# Reading the Interface: Nanobody Mutations Against a Methyltransferase Domain

The target is a methyltransferase small domain-containing protein from Lactobacillales, possibly one domain of a longer chain.

Target sequence, numbered sequentially: MQVTLQTGERINTMYGDQIKIIQSNEVFSFSIDAVLLAHFIEPRKGGRGLTVDLGTGNGAIALFIAHKVVGQIVGVEIQARLADMATRSVKLNKLDDKITIINDDMRNIFSNVQPGKAEMVVANPPYFRIDSQQTVLKENPYYAIARHELKADLALVTQTANKLLKNKGHFYMVHRPDRLFEILAALQRAHLYPKRLQFIYPKPASEANMVLIDAIKDGDSTGARILPPLTIHEKDGQYQQAILDIYQGRQ

Starting nanobody, also numbered sequentially: EVQLQESGGGLVQAGGSLRLSCAASGSSIRPLDIGWYRQAPGKQREVVAVIFTDDDTAYVDSVKGRFTISRDNAKNTVYLQMNSLKPEDTAVYYCNVLQGIFDDPEEWGKGTLVTVSS

Every structure and binding outcome described here is computed; nothing was measured in the laboratory.

## Trial 1: Leu98 to Gly and Phe102 to Trp

What is the expected binding outcome of mutating Leu98 to Gly and Phe102 to Trp, both in the binder's CDR3?

Result: Probably much diminished binding. In the template, which here is the starting design, Leu98 packs against the target's Thr13, and Phe102 against its Val35 and Tyr247. With both mutations, the model no longer places the binder reliably, so the new contacts cannot be read. Glycine has no side chain to replace leucine's contact, which may contribute, but the two effects cannot be separated. The template stays unchanged.

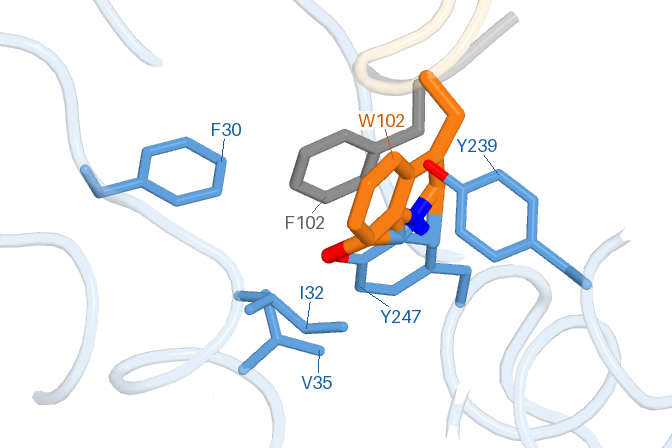
Close-up of Phe102 to Trp, with the old side chain gray, the new one orange and the target's Phe30, Ile32, Val35, Tyr239 and Tyr247 blue. In every panel, a dashed line is a polar contact in that particular model; the discussion ignores those that don't recur across predictions.

## Trial 2: Asp56 to Trp and Ile101 to Leu

Would the binder bind better or worse after Asp56 to Trp in CDR2 and Ile101 to Leu in CDR3?

Result: Far worse, according to the prediction. Asp56 forms a salt bridge with the target's Lys94, and its side chain also hydrogen-bonds to the backbone of Met1. Ile101 packs on the target's Asn12 and Phe30 and pairs with Thr13 through the backbone. The variant has no dependable modelled placement. Tryptophan cannot supply the negative charge that faces Lys94, a likely cost, though the leucine may matter too. Neither mutation is kept.

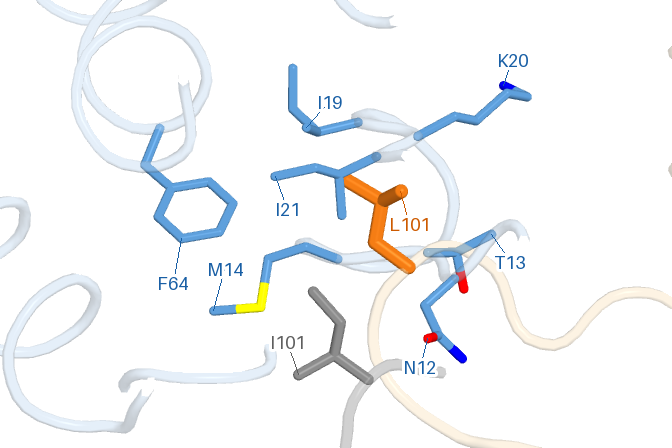
Close-up of Ile101 to Leu, laid onto the earlier design's pose, with the target's Asn12, Thr13, Met14, Ile19, Lys20, Ile21 and Phe64.

## Trial 3: Phe52 to Leu and Ile101 to Asn

How should the variant with Phe52 to Leu (CDR2) and Ile101 to Asn (CDR3) be ranked against the template in binding the target?

Result: Far below the template, by prediction. Phe52 lies against the target's Lys20 and Leu92, while Ile101 sits by Asn12 and Phe30. Once both change, the modelled pose becomes unreliable. Asparagine is polar where isoleucine offered a greasy surface to Phe30, so a poorer match there is plausible. The pair does not show how much the leucine contributes. The template carries on as it was.

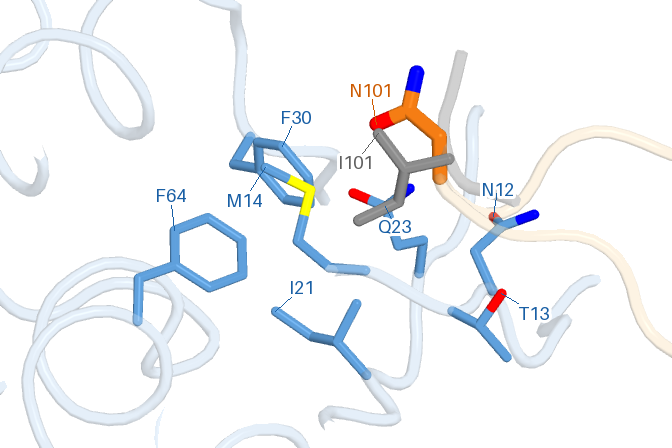
Close-up of Ile101 to Asn, laid onto the earlier design's pose, with the target's Asn12, Thr13, Met14, Ile21, Gln23, Phe30 and Phe64.

## Trial 4: Phe52 to Ala and Phe102 to Ile

What is the net effect on binding when the template is altered by Phe52 to Ala and Phe102 to Ile?

Result: A large net loss in predicted binding. Two aromatic side chains go at once: Phe52 in CDR2, which touches the target's Lys20 and Leu92, and Phe102 in CDR3, which touches Val35 and Tyr247. No trustworthy pose replaces the old one. Alanine is much smaller than phenylalanine and probably leaves part of the Leu92 surface uncovered, but isoleucine's share is unknown. Both mutations are dropped.

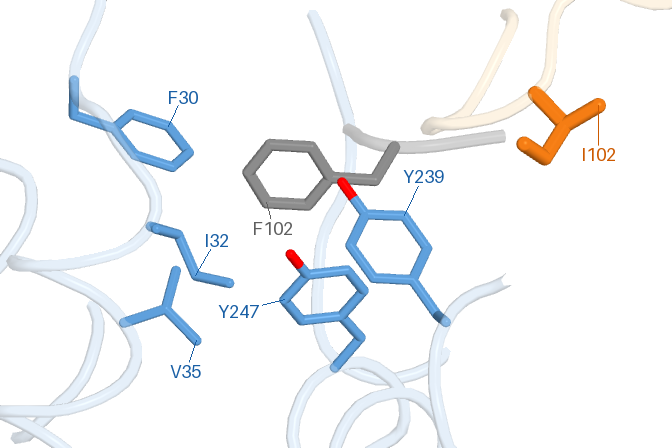
Close-up of Phe102 to Ile, laid onto the earlier design's pose, with the target's Phe30, Ile32, Val35, Tyr239 and Tyr247.

## Trial 5: Asp54 to Val and Phe102 to Lys

Is the variant with Asp54 to Val (CDR2) and Phe102 to Lys (CDR3) worse at binding the target than the template?

Result: Yes, it is predicted to be far worse. Asp54 forms a salt bridge with the target's Lys94, which uncharged valine cannot make. Phe102 packs on Val35 and Tyr247, a largely nonpolar patch where a charged lysine looks out of place. Either change could hurt, and the uncertain model does not say which dominates. The template is retained.

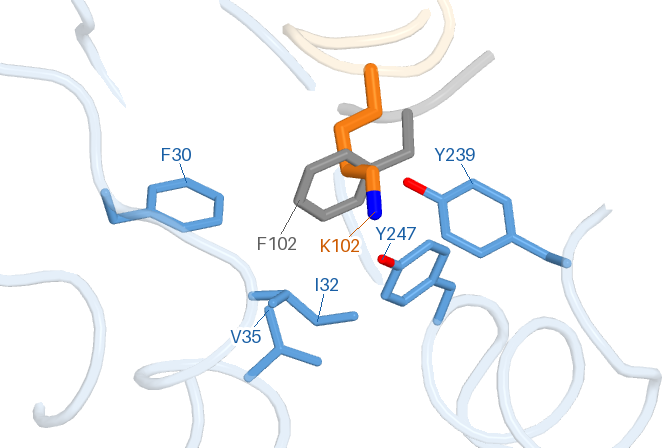
Close-up of Phe102 to Lys, laid onto the earlier design's pose, with the target's Phe30, Ile32, Val35, Tyr239 and Tyr247.

## Trial 6: Phe52 to Asp and Thr57 to Arg

Could Phe52 to Asp and Thr57 to Arg, both in CDR2, give the binder a tighter hold on the target?

Result: No, a much looser hold is expected. Phe52 packs on the target's Lys20 and Leu92; Thr57 bonds through its backbone to the backbones of Met1 and Val3. The altered binder cannot be placed with confidence. Aspartate might attract Lys20, but it puts a charge against nonpolar Leu92, which may outweigh that. Arginine's effect remains unseparated. The template does not change.

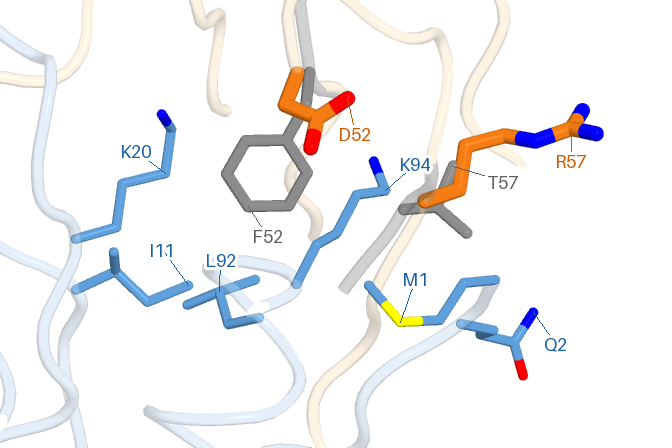
Close-up of Phe52 to Asp and Thr57 to Arg, laid onto the earlier design's pose, with the target's Met1, Gln2, Ile11, Lys20, Leu92 and Lys94.

## Trial 7: Asp33 to Gln

What is the expected binding outcome of Asp33 to Gln, a single mutation in CDR1?

Result: Probably improved binding. This is instructive, because Asp33 has a salt bridge with the target's Lys20, and Gln33 makes only slight contact with Thr13, Asp17 and Lys20. Elsewhere, Phe52 gains packing on Ile11, while Gln99 loses a backbone hydrogen bond to Thr13. One plausible reason for the gain is that neutral glutamine avoids placing a negative charge near the target's Asp17. Gln33 joins the template.

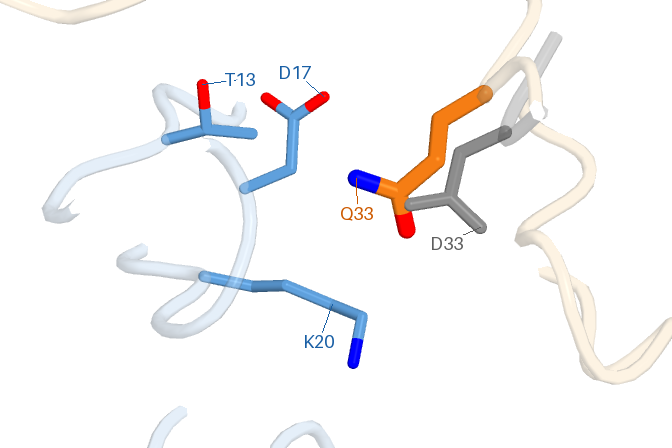
Close-up of Asp33 to Gln, with the target's Thr13, Asp17 and Lys20.

## Trial 8: Ala58 to Val and Phe102 to Leu

Would the binder bind better or worse after Ala58 to Val in CDR2 and Phe102 to Leu in CDR3?

Result: Better, the prediction suggests. Ala58 only grazes the target's Val3, Leu5 and Ile11; Val58 packs on Leu5 and Ile11, probably because its side chain is larger and equally nonpolar. Leu102 keeps Tyr239 and Tyr247 but gives up Phe102's packing on Phe30, Ile32 and Val35. Gln33 now packs on Asp17 and Ile101 on Tyr247, whereas Asp56 and Thr57 lose their contacts with Met1. The gain belongs to the pair, and both mutations enter the template.

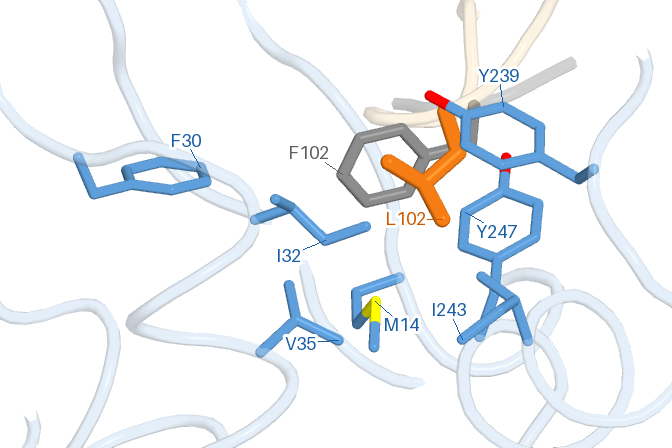
Close-up of Phe102 to Leu, with the target's Met14, Phe30, Ile32, Val35, Tyr239, Ile243 and Tyr247.

## Trial 9: Asp103 to Glu

How should the Asp103 to Glu variant, altered in CDR3, be ranked against the template in binding the target?

Result: About level with the template, by prediction. Asp103 hydrogen-bonds to the target's Tyr247; Glu103 merely brushes it. Both side chains are acidic, but glutamate is longer. Since the ranking hardly moves, that hydrogen bond may add little on its own. Asp103 stays in the template.

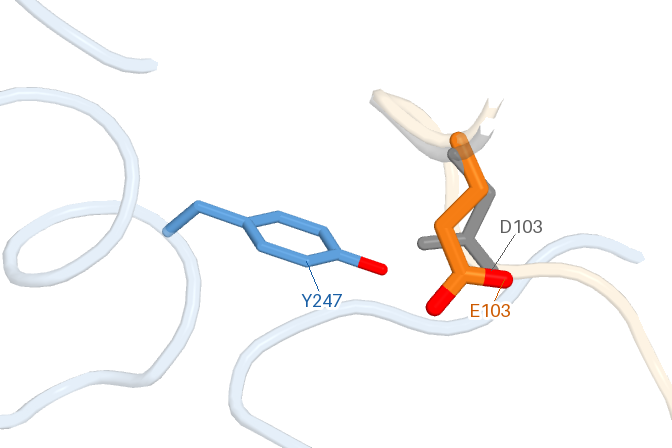
Close-up of Asp103 to Glu, with the target's Tyr247.

## Trial 10: Asp54 to Phe and Leu102 to Tyr

What is the net effect on binding when the template is altered by Asp54 to Phe (CDR2) and Leu102 to Tyr (CDR3)?

Result: A large net loss in predicted binding. Asp54 holds its salt bridge with the target's Lys94, and Leu102 packs on Tyr239 and Tyr247. The model finds no convincing arrangement for the variant. Phenylalanine lacks the charge that pairs with Lys94, a likely part of the problem, but tyrosine's contribution is not isolated. Both mutations are left out.

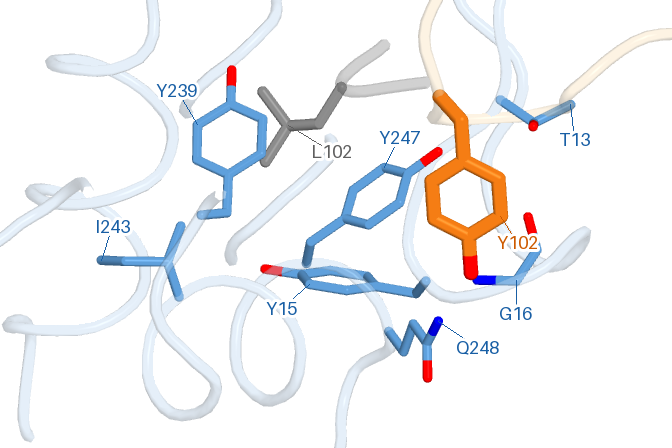
Close-up of Leu102 to Tyr, laid onto the earlier design's pose, with the target's Thr13, Tyr15, Gly16, Tyr239, Ile243, Tyr247 and Gln248.

## Trial 11: Asp56 to Glu and Gln99 to Thr

Is the variant with Asp56 to Glu (CDR2) and Gln99 to Thr (CDR3) worse at binding the target than the template?

Result: Yes, far worse by prediction. Yet the contacts look the same: Glu56 keeps the salt bridge with the target's Lys94, and Thr99 keeps its backbone hydrogen bonds to Asn12 and Thr13. The listed contacts therefore do not explain the drop, nor do they show which mutation is responsible. The template remains as before.

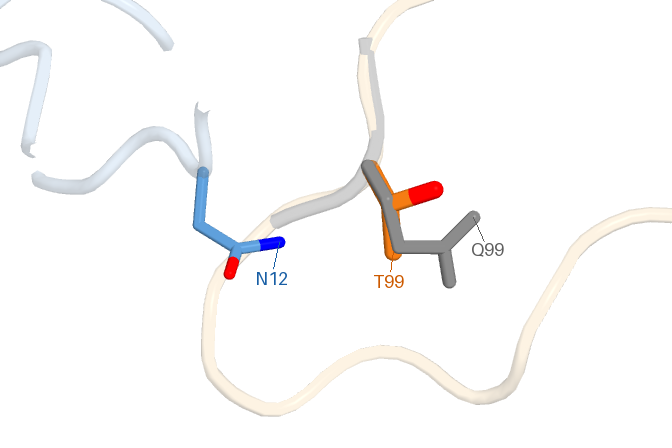
Close-up of Gln99 to Thr, with the target's Asn12.

## Trial 12: Phe52 to Val and Leu102 to Val

Could Phe52 to Val in CDR2 and Leu102 to Val in CDR3 give the binder a tighter hold on the target?

Result: No, a far looser hold is predicted. Phe52 packs on the target's Ile11, Lys20 and Leu92, but Val52 reaches only Lys20, consistent with its smaller size. Val102 still packs on Tyr239 and Tyr247. Asp103 loses its hydrogen bond to Tyr247, and Gln33 trades packing on Asp17 for a hydrogen bond to that residue's backbone. Ile101 gains packing on Thr13, evidently not enough to compensate. Neither valine is kept.

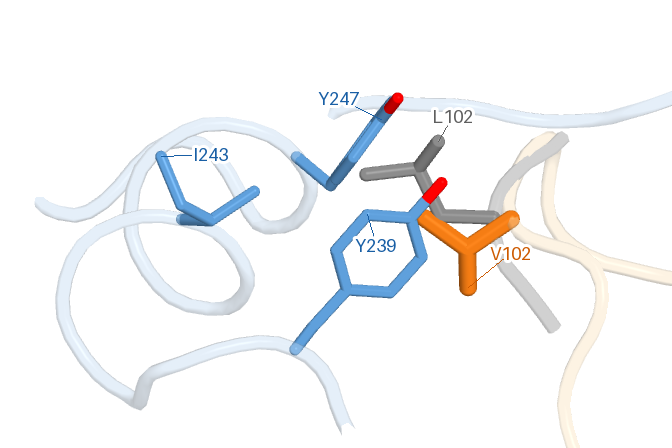
Close-up of Leu102 to Val, with the target's Tyr239, Ile243 and Tyr247.

## Trial 13: Leu102 to Val

What is the expected binding outcome of Leu102 to Val alone?

Result: Probably diminished binding, though the drop is smaller than when Phe52 changes as well. Val102 packs on the target's Tyr239 and Tyr247, as leucine does, and adds Leu244. Asp103 again loses its hydrogen bond to Tyr247. Valine's shorter side chain may fill this site less well, although the contact list alone does not prove it. Leu102 stays.

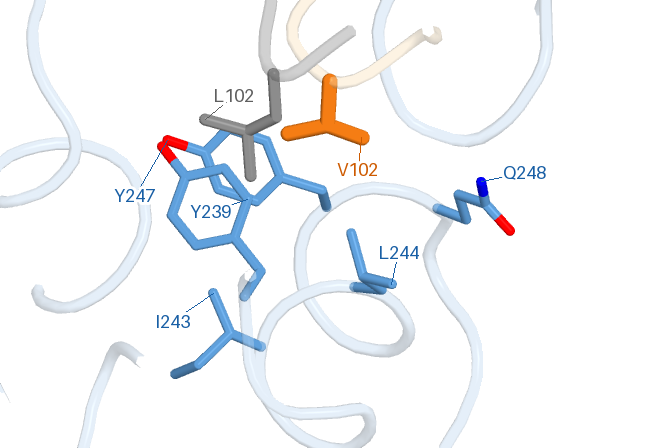
Close-up of Leu102 to Val, with the target's Tyr239, Ile243, Leu244, Tyr247 and Gln248.

## Trial 14: Phe52 to Tyr and Gly100 to Tyr

Would the binder bind better or worse after Phe52 to Tyr in CDR2 and Gly100 to Tyr in CDR3?

Result: Far worse, apparently, in the model's ranking. Phe52 packs on the target's Ile11, Lys20 and Leu92, while Gly100 lies lightly against Asn12, Thr13 and Tyr247. The variant's pose is too uncertain to interpret. Replacing glycine with bulky tyrosine so close to the target may cause crowding, but the change at Phe52 could also contribute. The template stands.

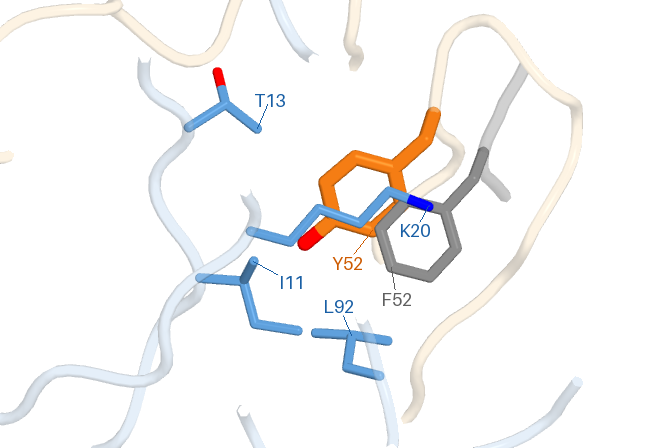
Close-up of Phe52 to Tyr, with the target's Ile11, Thr13, Lys20 and Leu92.

## Trial 15: Thr53 to Leu and Gln99 to Pro

How should the variant with Thr53 to Leu (CDR2) and Gln99 to Pro (CDR3) be ranked against the template in binding the target?

Result: Above the template, by prediction. Thr53 hardly meets the target's Asp17, whereas Leu53 packs on it, perhaps because leucine is larger. Pro99 preserves the backbone hydrogen bonds to Asn12 and Thr13, and neighboring Gly100 gains one to Asn12. The improvement cannot be divided between the two mutations. Both are carried forward.

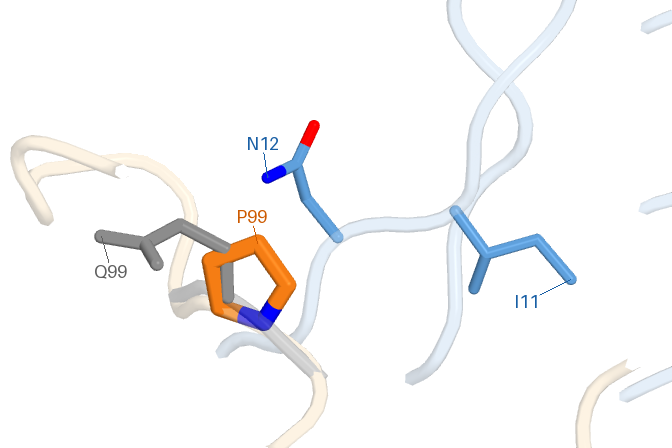
Close-up of Gln99 to Pro, with the target's Ile11 and Asn12.

## Trial 16: Leu53 to Phe

What is the net effect on binding when the template is altered by Leu53 to Phe in CDR2?

Result: A net loss in predicted binding. Phe53 still packs on the target's Asp17, but Gln33 loses both its hydrogen bond to Asp17 and its packing there. The bulkier aromatic ring may crowd glutamine away from their shared contact. Leu53 is kept.

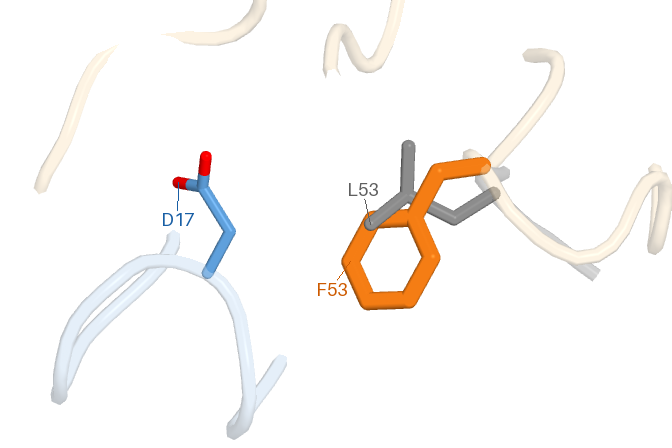
Close-up of Leu53 to Phe, with the target's Asp17.

## The best design and what this target wants

The best design is the template from trial 15, carrying Gln33, Leu53, Val58, Pro99 and Leu102. It is predicted to bind far better than the start.

Final sequence: EVQLQESGGGLVQAGGSLRLSCAASGSSIRPLQIGWYRQAPGKQREVVAVIFLDDDTVYVDSVKGRFTISRDNAKNTVYLQMNSLKPEDTAVYYCNVLPGILDDPEEWGKGTLVTVSS

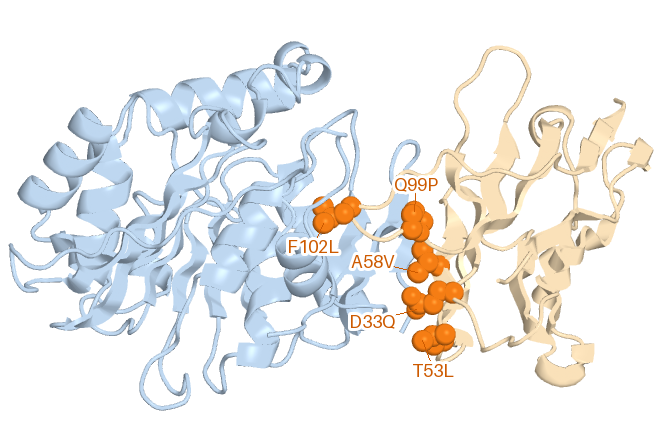
The whole final complex, with the target pale blue, the binder pale orange and the side chains that differ from the start shown as orange spheres.

The predictions favor a nonpolar core with matched charges at its edge. At position 52, phenylalanine covers the target's Ile11, Lys20 and Leu92; all five replacements rank far worse, though always alongside a second mutation. Val58 suits nonpolar Leu5 and Ile11, but its benefit was seen only together with Leu102. At 102, leucine serves Tyr239 and Tyr247, and valine alone is worse. Ile101 is best left in place, since both pairs that changed it fail.

Near the target's Asp17, neutral Gln33 is favored over aspartate, and Leu53 over phenylalanine. Asp54 and Asp56 both face Lys94, and no tested pair that alters either one succeeds; even glutamate at 56 appears in a losing pair. At 103, aspartate and glutamate are nearly interchangeable.

Along Asn12 and Thr13, CDR3 works largely through its backbone. Pro99 is compatible with that, though its own share of the gain is unresolved, and a bulky residue at Gly100 looks risky. The main things to avoid are shrinking Phe52, removing the acids opposite Lys94 and crowding Gln33 at Asp17.